# A minibinder against endoribonuclease YbeY

The starting design is a 67-residue minibinder that rests its second and third helices and its C-terminal loop against endoribonuclease YbeY from Actinomycetes. All structures and effects on binding described here are computational judgments of a modelled interface, not measurements.

Target sequence: MGIEVLNESGESADVSSLSRLSRFVLDRMRIHPQAELCVKLVDPETIATLNAQWMDGTGPTDVLAFPMDELRPSPGSEEPAPGVVGDVVLCPRVAAGQAAAHGQSAQDEIDLLLIHGVLHLLGFDHAEPEEHREMFGLQARLLGEWQGVRRGEEPSEPAREQGSAVRRIPPTSASEAEA

Starting design: MSEEERAEAYGRRRIREAYEEFKARGEKPTFEDYKALFKEVEERGVSYQTFKRLFQEIFGIPVPDLV

The two are predicted to dock like this:
């Protein structure tokens, strides 16, 4: 199975829904159906430890993204390549604290952070403002379409890659996440 | 011995060799080192889940998806 979602956070979470969201995002981004992705929900202490170890960060954060093969969306005429997308680590307790500030439910905040983390694994967190703006635009479209799927609406056609340059990606701390 | 068991035995030996190299230099691995080591052992059939387990066991460092 290409996607694994585990909840070890001690908080309530719908892992089946997050697994379907992960599949939705990877499909819309034209990533190989068997590409491996692990999503793990953890408590604040666990994510703080990973943040310190790999990011030189301090304290808990909402999401960390660990890209492995640096997979990218396939151009429209090419077959996608399989591989390991990487790991997304989420902290629901931190996300719940942020939900009120963003005017979103706790579930919508978790969904947003998952989309954000996956897009980081696919190379959509760039220092340049235009690429950064493109990432947030895509993130908002994916979230909106996903919310429609949850309500029983038909999804739109997948987004096409929109001028992003292919770049190598370091591990990403979600303290940089902008919902 | 199954192919999975052979891959794990290889992976364990190679990851321990890497650990001893970092230890000898007094250095800890970066995430780029982590990724490079995975790609090396993956070529011999070590899965990412097996790699994460062995890396954490041998290096004693928390990994992105702790078991």
């Amino acid at each position: 199975m290409g996607i694994e979602v585990l909840n070890e956070s001690g908080e309530s979470a719908d892992v089946s829904s997050l697994s379907r969201l992960s599949r939705f995002v990877l499909d819309r981004m034209r990533i190989h159906p068997q590409a491996e992705l692990c999503v793990k929900l953890v408590d604040p202490e666990t994510i703080a430890t990973l943040n310190a170890q790999w990011m030189d960060g301090t304290g808990p954060t909402d999401v960390l993204a660990f890209p492995m093969d640096e997979l990218r969306p396939s151009p429209g005429s090419e077959e996608p390549a399989p591989g390991v997308v990487g790991d997304v680590v989420l902290c629901p307790r931190v996300a719940a604290g942020q939900a009120a500030a963003h005017g979103q439910s706790a579930q919508d905040e978790i969904d947003l952070l998952l989309i954000h983390g996956v897009l980081h694994l696919l190379g959509f967190d760039h220092a340049e403002p235009e690429e950064h703006r493109e990432m947030f635009g895509l993130q908002a479209r994916l979230l909106g379409e996903w919310q429609g799927v949850r309500r029983g609406e038909e999804p739109s056609e997948p987004a096409r890659e929109q001028g992003s340059a292919v770049r190598r990606i370091p591990p990403t701390s979600a303290s940089e996440a902008e919902a | 011995m199954s192919e999975e068991e052979r891959a794990e035995a290889y992976g364990r030996r190679r990851i321990r060799e890497a650990y001893e190299e970092f230890k000898a230099r007094g250095e800890k691995p970066t995430f780029e080192d982590y990724k490079a080591l995975f790609k090396e052992v993956e070529e011999r059939g070590v899965s990412y889940q097996t790699f994460k387990r062995l890396f954490q066991e041998i290096f004693g460092i928390p990994v992105p998806d702790l078991v």

The binder's Phe31, Tyr34, Phe38, Tyr48 and Phe55 cover a hydrophobic surface that includes target Trp54, Phe66, Met68 and Val84. Nearby, binder Lys35, Lys39 and Lys52 pair with target Glu70, Asp69 and Asp87, respectively. The binder's terminal loop runs from the target helix bearing Trp54 to the strand bearing Cys38 and Lys40. Each design mutates the best binder so far, called the baseline.

## The terminal loop and the flank of helix 2

The first design changes leucine 66 to glycine, at a loop position that makes a backbone hydrogen bond to target Lys40. It is predicted to bind better and becomes the baseline. Gly66 has no steady contact with the target, so the contacts do not explain the gain.

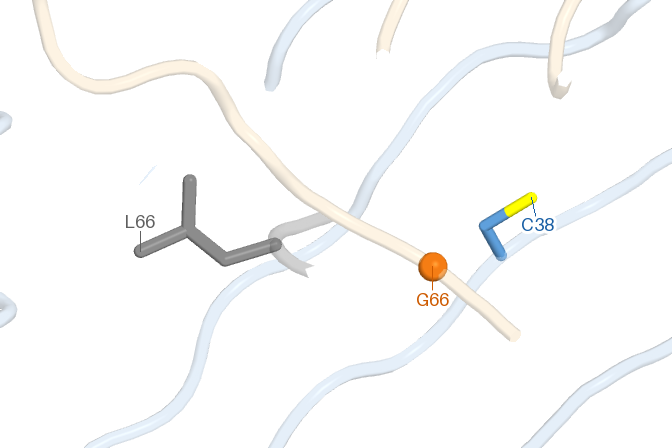
Leucine 66 to glycine near target Cys38, with the old side chain in gray, the new residue in orange and the target in blue. Only one of the repeated predictions is pictured each time, with dashes for its possible hydrogen bonds; the text goes by what most predictions agree on, which may be fewer bonds.

In helix 2, lysine 35 to glycine replaces a side chain that lies against target Met68 and forms a salt bridge with Glu70. Predicted binding is worse, and the lysine stays. Glycine only grazes Met68. The lost packing and charge pairing probably both matter, and glycine may also loosen the helix.

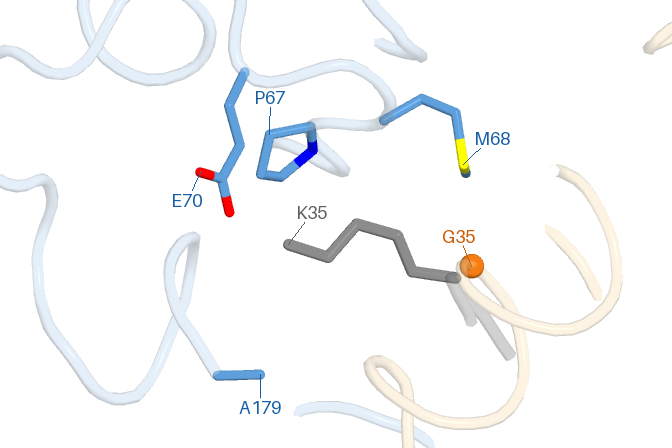
Lysine 35 to glycine, with target Pro67, Met68 and Glu70.

Aspartate 65 to alanine alters a loop residue that, in the baseline, forms a salt bridge with target Lys40. This design is predicted to bind better, and the mutation is kept. Ala65 nestles against target Cys38, Lys40 and Asp87. Binder Pro64 now reaches target Trp54 and the Gly66 backbone bonds to target Lys40, although binder Pro62 leaves target Gln53. The aspartate began close to target Glu4 and Asp87, so its charge may have cost more than the salt bridge repaid.

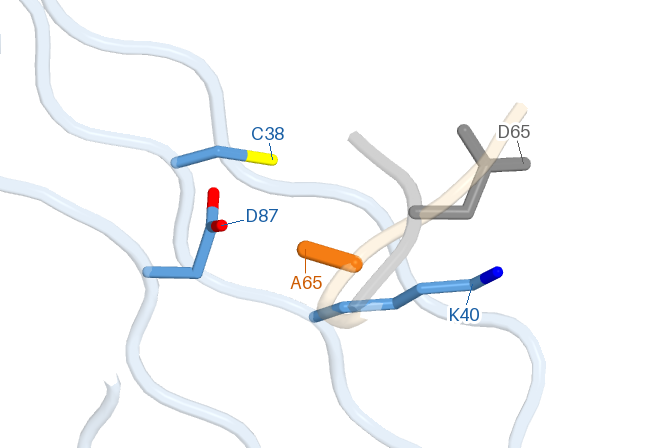
Aspartate 65 to alanine, with target Cys38, Lys40 and Asp87.

Glycine 66 to histidine adds a side chain where only the backbone engages target Lys40. Predicted binding is about the same, so glycine remains. The hydrogen bond survives, as might be expected of a backbone interaction, while binder Pro64 loses its contact with target Trp54.

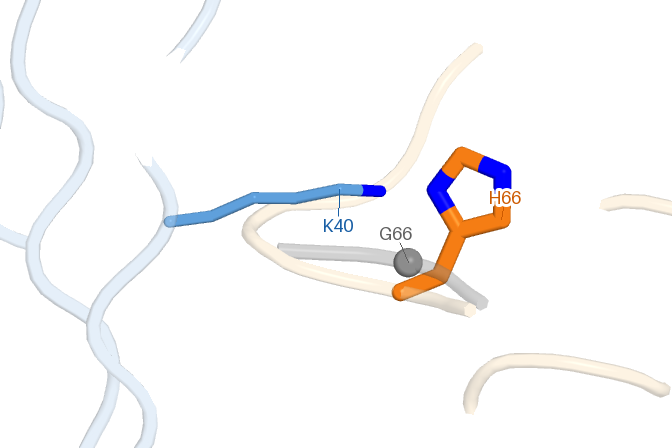
Glycine 66 to histidine beside target Lys40.

Proline 64 to leucine exchanges a ring that sits against target Trp54, Phe66 and Asp87. The design is predicted to bind worse and is set aside. Leucine keeps Phe66 and Asp87 but misses Trp54, and binder Pro62 loses both its contact with target Leu50 and its backbone bond to Trp54. Binder Ala65 trades packing against target Cys38 for a backbone bond to Lys40. Proline's rigidity probably holds its neighbors in place.

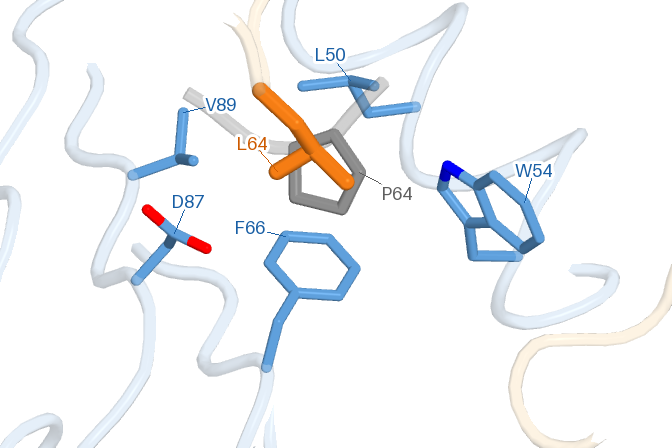
Proline 64 to leucine, with target Leu50, Trp54, Phe66 and Asp87.

## The acidic edge and the neighboring strands

One design combines glutamate 42 to tyrosine with glutamine 49 to lysine. The glutamate lies near the like charge of target Asp69, and the glutamine just brushes target Glu4. The prediction hardly moves, and neither mutation is kept. Neither new residue finds a steady partner, and binder Lys35 loses its salt bridge to target Glu70, which may offset any relief from repulsion.

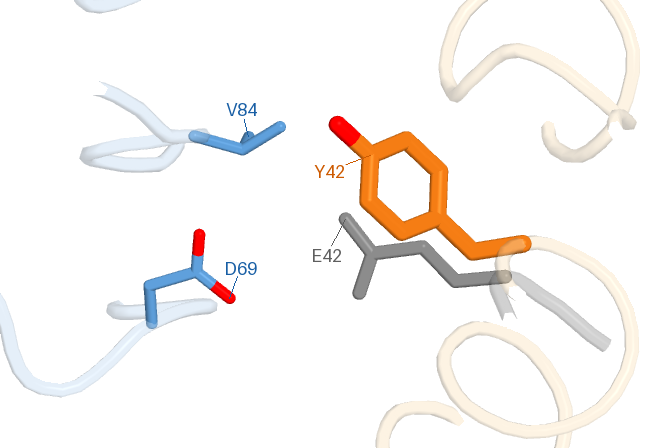
Glutamate 42 to tyrosine, with target Asp69 and Val84.

Lysine 39 to arginine comes with glycine 66 to valine. The lysine pairs with target Asp69, and the glycine backbone with target Lys40. The design is predicted to bind about as well as the baseline, which stands. Arg39 bonds instead to the backbone of target Met68, and Val66 retains the Lys40 bond. Binder Pro62 and Val67 pick up target Gln53 and Leu6, while binder Pro64 loses target Trp54. These exchanges may roughly cancel.

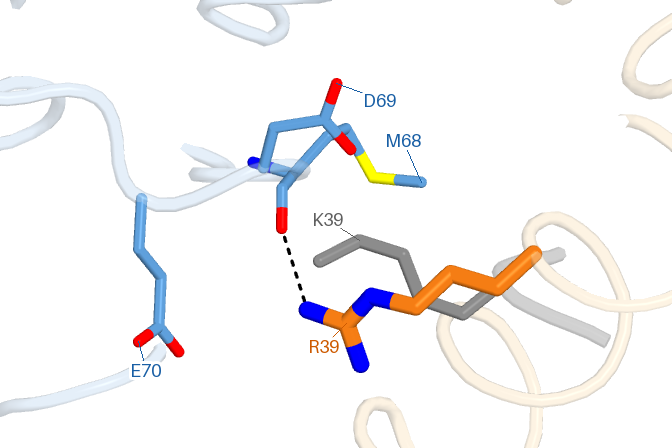
Lysine 39 to arginine, with target Met68, Asp69 and Glu70.

Lysine 39 to arginine is next paired with proline 64 to leucine, altering both the partner of target Asp69 and the ring against target Trp54, Phe66 and Asp87. Predicted binding is far worse, and both are dropped. Arg39 engages target Glu70 and the Met68 backbone, and Leu64 touches target Val89 in place of Trp54. Binder Pro62 loses target Leu50, while binder Ala65 loses target Cys38 and Asp87 despite gaining a backbone bond to Lys40. A disturbed loop is the likely cause, since leucine is unfavorable alone, though the arginine may add to the loss.

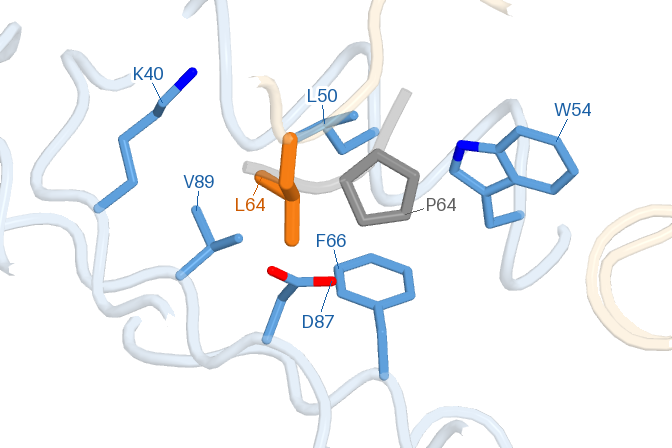
Proline 64 to leucine in the double mutant, with target Lys40, Trp54, Phe66, Asp87 and Val89.

## The aromatic face of helix 2

Proline 29 to glycine accompanies phenylalanine 38 to arginine. The proline skims target Gln53 and Trp54, whereas the phenylalanine rests on target Met68 and Val84. The pair is predicted to bind worse and is not retained. Arg38 keeps Val84 and gains a salt bridge to target Asp69 but gives up Met68, while Gly29 only grazes Gln53. Lost aromatic packing, a more flexible binder loop, or both could be responsible.

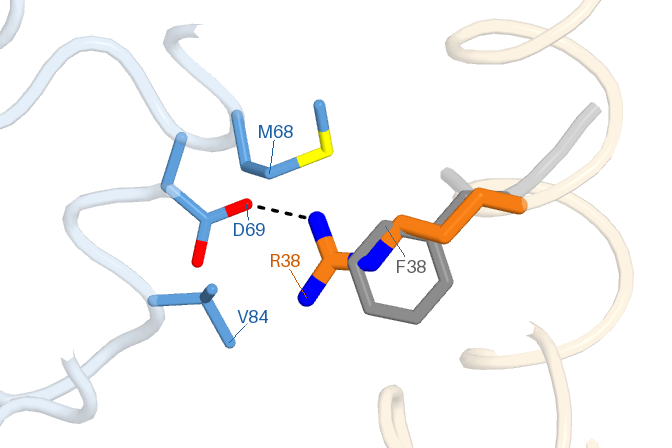
Phenylalanine 38 to arginine, with target Met68, Asp69 and Val84.

Phenylalanine 31 to asparagine replaces a ring lying across target Phe66, Pro67 and Met68. The prediction is for worse binding, so the ring stays. Asparagine makes only glancing contact with target Trp54 and Phe66, and is probably too small and polar to cover this patch.

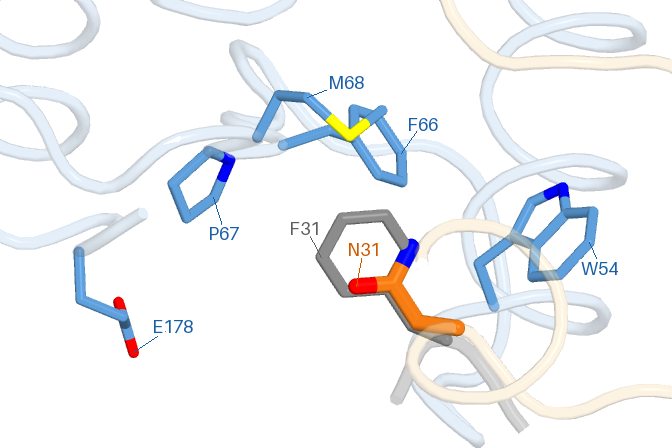
Phenylalanine 31 to asparagine, with target Trp54, Phe66, Pro67 and Met68.

## Around the target's aspartates and helix

Another design joins glutamate 42 to arginine with proline 62 to leucine. The glutamate faces target Asp69, while the proline touches target Leu50 and makes a backbone hydrogen bond to Trp54. This combination is predicted to bind better, and both mutations enter the baseline. Arg42 forms a salt bridge with Asp69, and Leu62 adds target Thr49 to the proline's contacts. Turning repulsion into attraction is a plausible reason, though neither mutation is tested alone.

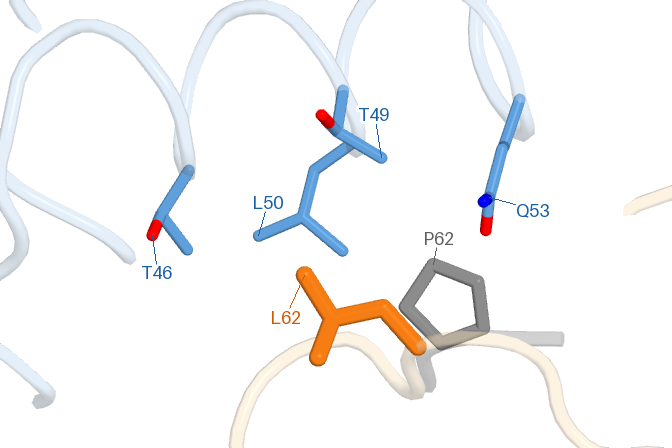
Proline 62 to leucine, with target Thr46, Thr49, Leu50 and Gln53.

Arginine 42 to glutamate is then combined with tyrosine 48 to glutamine. The arginine pairs with target Asp69; the tyrosine lies against target Met68, Val84 and Asp87 and hydrogen-bonds to Asp87. Binding is predicted to be worse, leaving the baseline unchanged. Glu42 again faces a like charge, although binder Lys39 takes up the salt bridge. Gln48 keeps Val84 and bonds to target Glu36 but loses Met68 and Asp87, and binder Ala65 slips off target Lys40. Either mutation could account for the decline.

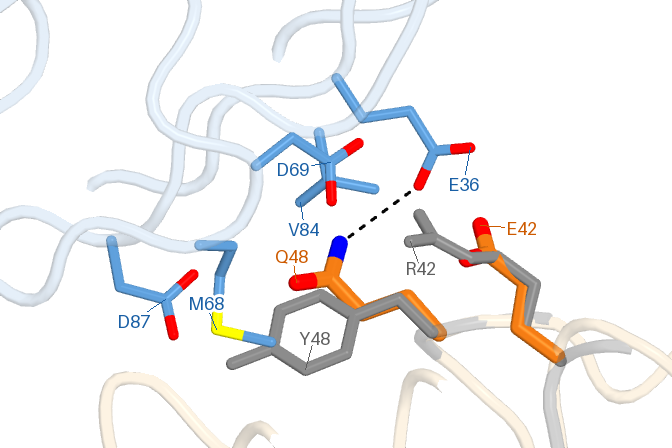
Tyrosine 48 to glutamine and arginine 42 to glutamate, with target Glu36, Met68, Asp69, Val84 and Asp87.

Glutamine 49 to lysine is tried with leucine 62 to serine. The glutamine scarcely reaches target Glu4, and the leucine side chain meets target Thr49 and Leu50. Predicted binding is essentially unchanged, and neither is adopted. Lys49 remains marginal, while Ser62 loses the packing but keeps the backbone bond to target Trp54. This suggests that the leucine side chain contributes little.

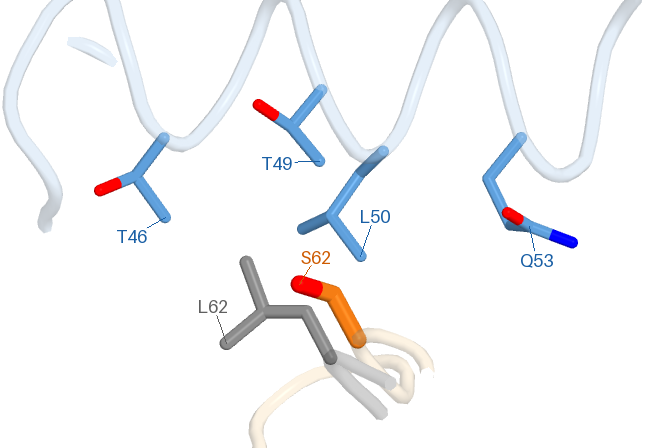
Leucine 62 to serine, with target Thr46, Thr49, Leu50 and Gln53.

## The middle of the terminal loop

Valine 63 to isoleucine enlarges a residue in light contact with target Leu50 and Trp54. The design is predicted to bind worse, so valine is retained. Isoleucine touches the same residues just as lightly, but binder Gly66 loses its backbone bond to target Lys40. The extra carbon may shift the loop.

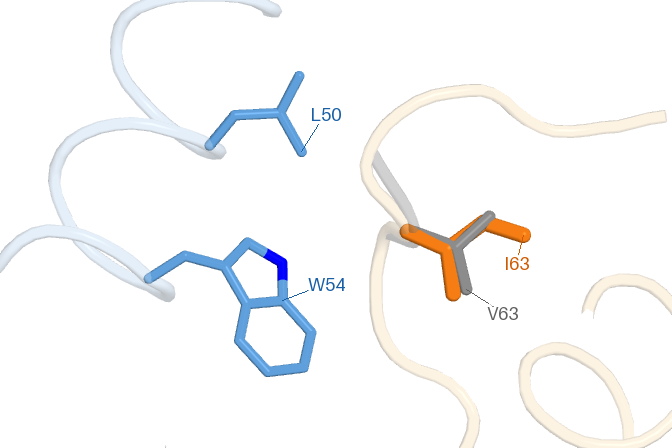
Valine 63 to isoleucine, with target Leu50 and Trp54.

Leucine 62 to proline is combined with alanine 65 to phenylalanine. The leucine lies on target Thr49 and Leu50, and the alanine among target Cys38, Lys40 and Asp87. The result is predicted to bind far worse and is discarded. Pro62 keeps the leucine's contacts and adds target Gln53. Phe65 spreads over target Glu4, Leu6, Cys38, Val39 and Lys40 but leaves Asp87. Since earlier baselines carry Pro62, suspicion falls on the bulky ring among charged residues, although its effect is not isolated.

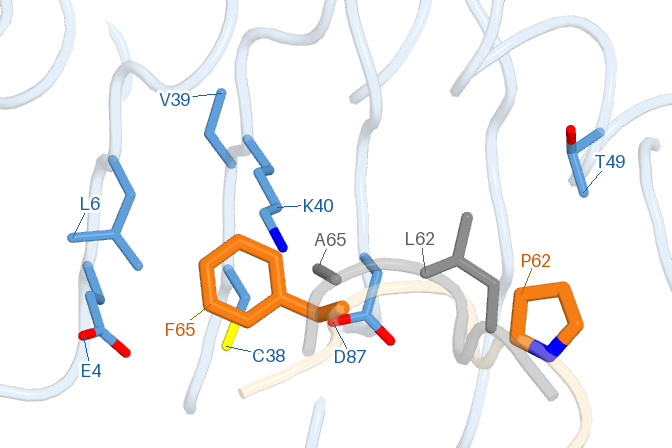
Alanine 65 to phenylalanine and leucine 62 to proline, with target Glu4, Leu6, Cys38, Lys40, Thr49 and Asp87.

## The interface as a whole

The best design carries glutamate 42 to arginine, proline 62 to leucine, aspartate 65 to alanine and leucine 66 to glycine. Its interface is modelled with confidence, and it is predicted to bind far better than the starting design.

Final design: MSEEERAEAYGRRRIREAYEEFKARGEKPTFEDYKALFKEVRERGVSYQTFKRLFQEIFGILVPAGV

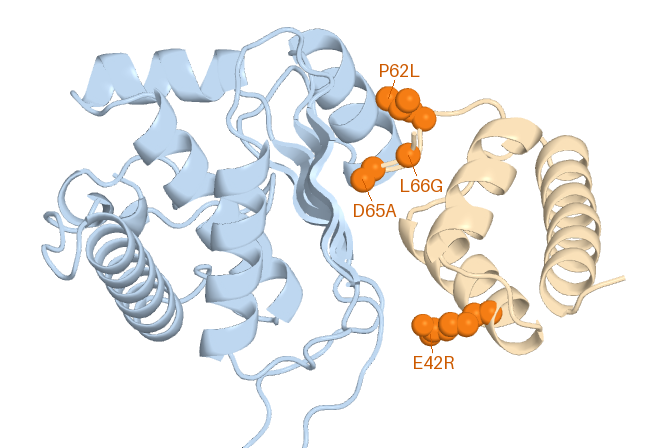
The final complex, with the target in pale blue, the binder in pale orange and the mutated side chains as orange spheres.

The predictions favor aromatic cover for target Trp54, Phe66, Met68 and Val84. The evidence is direct for binder Phe31 and comes from paired mutations for Phe38 and Tyr48. Toward target Glu70 and Asp69 they favor positive side chains: lysine at binder position 35 and probably arginine at 42.

In the binder's terminal loop, they favor valine at 63, a rigid proline at 64 and a small, uncharged residue at 65. Positions 62 and 66 appear to act mainly through the backbone and accept several side chains, although glycine is preferred to leucine at 66. The predictions argue against acids beside the target's acids, polar replacements for the aromatic rings, and added bulk at positions 63 to 65, even where a larger side chain touches more of the target.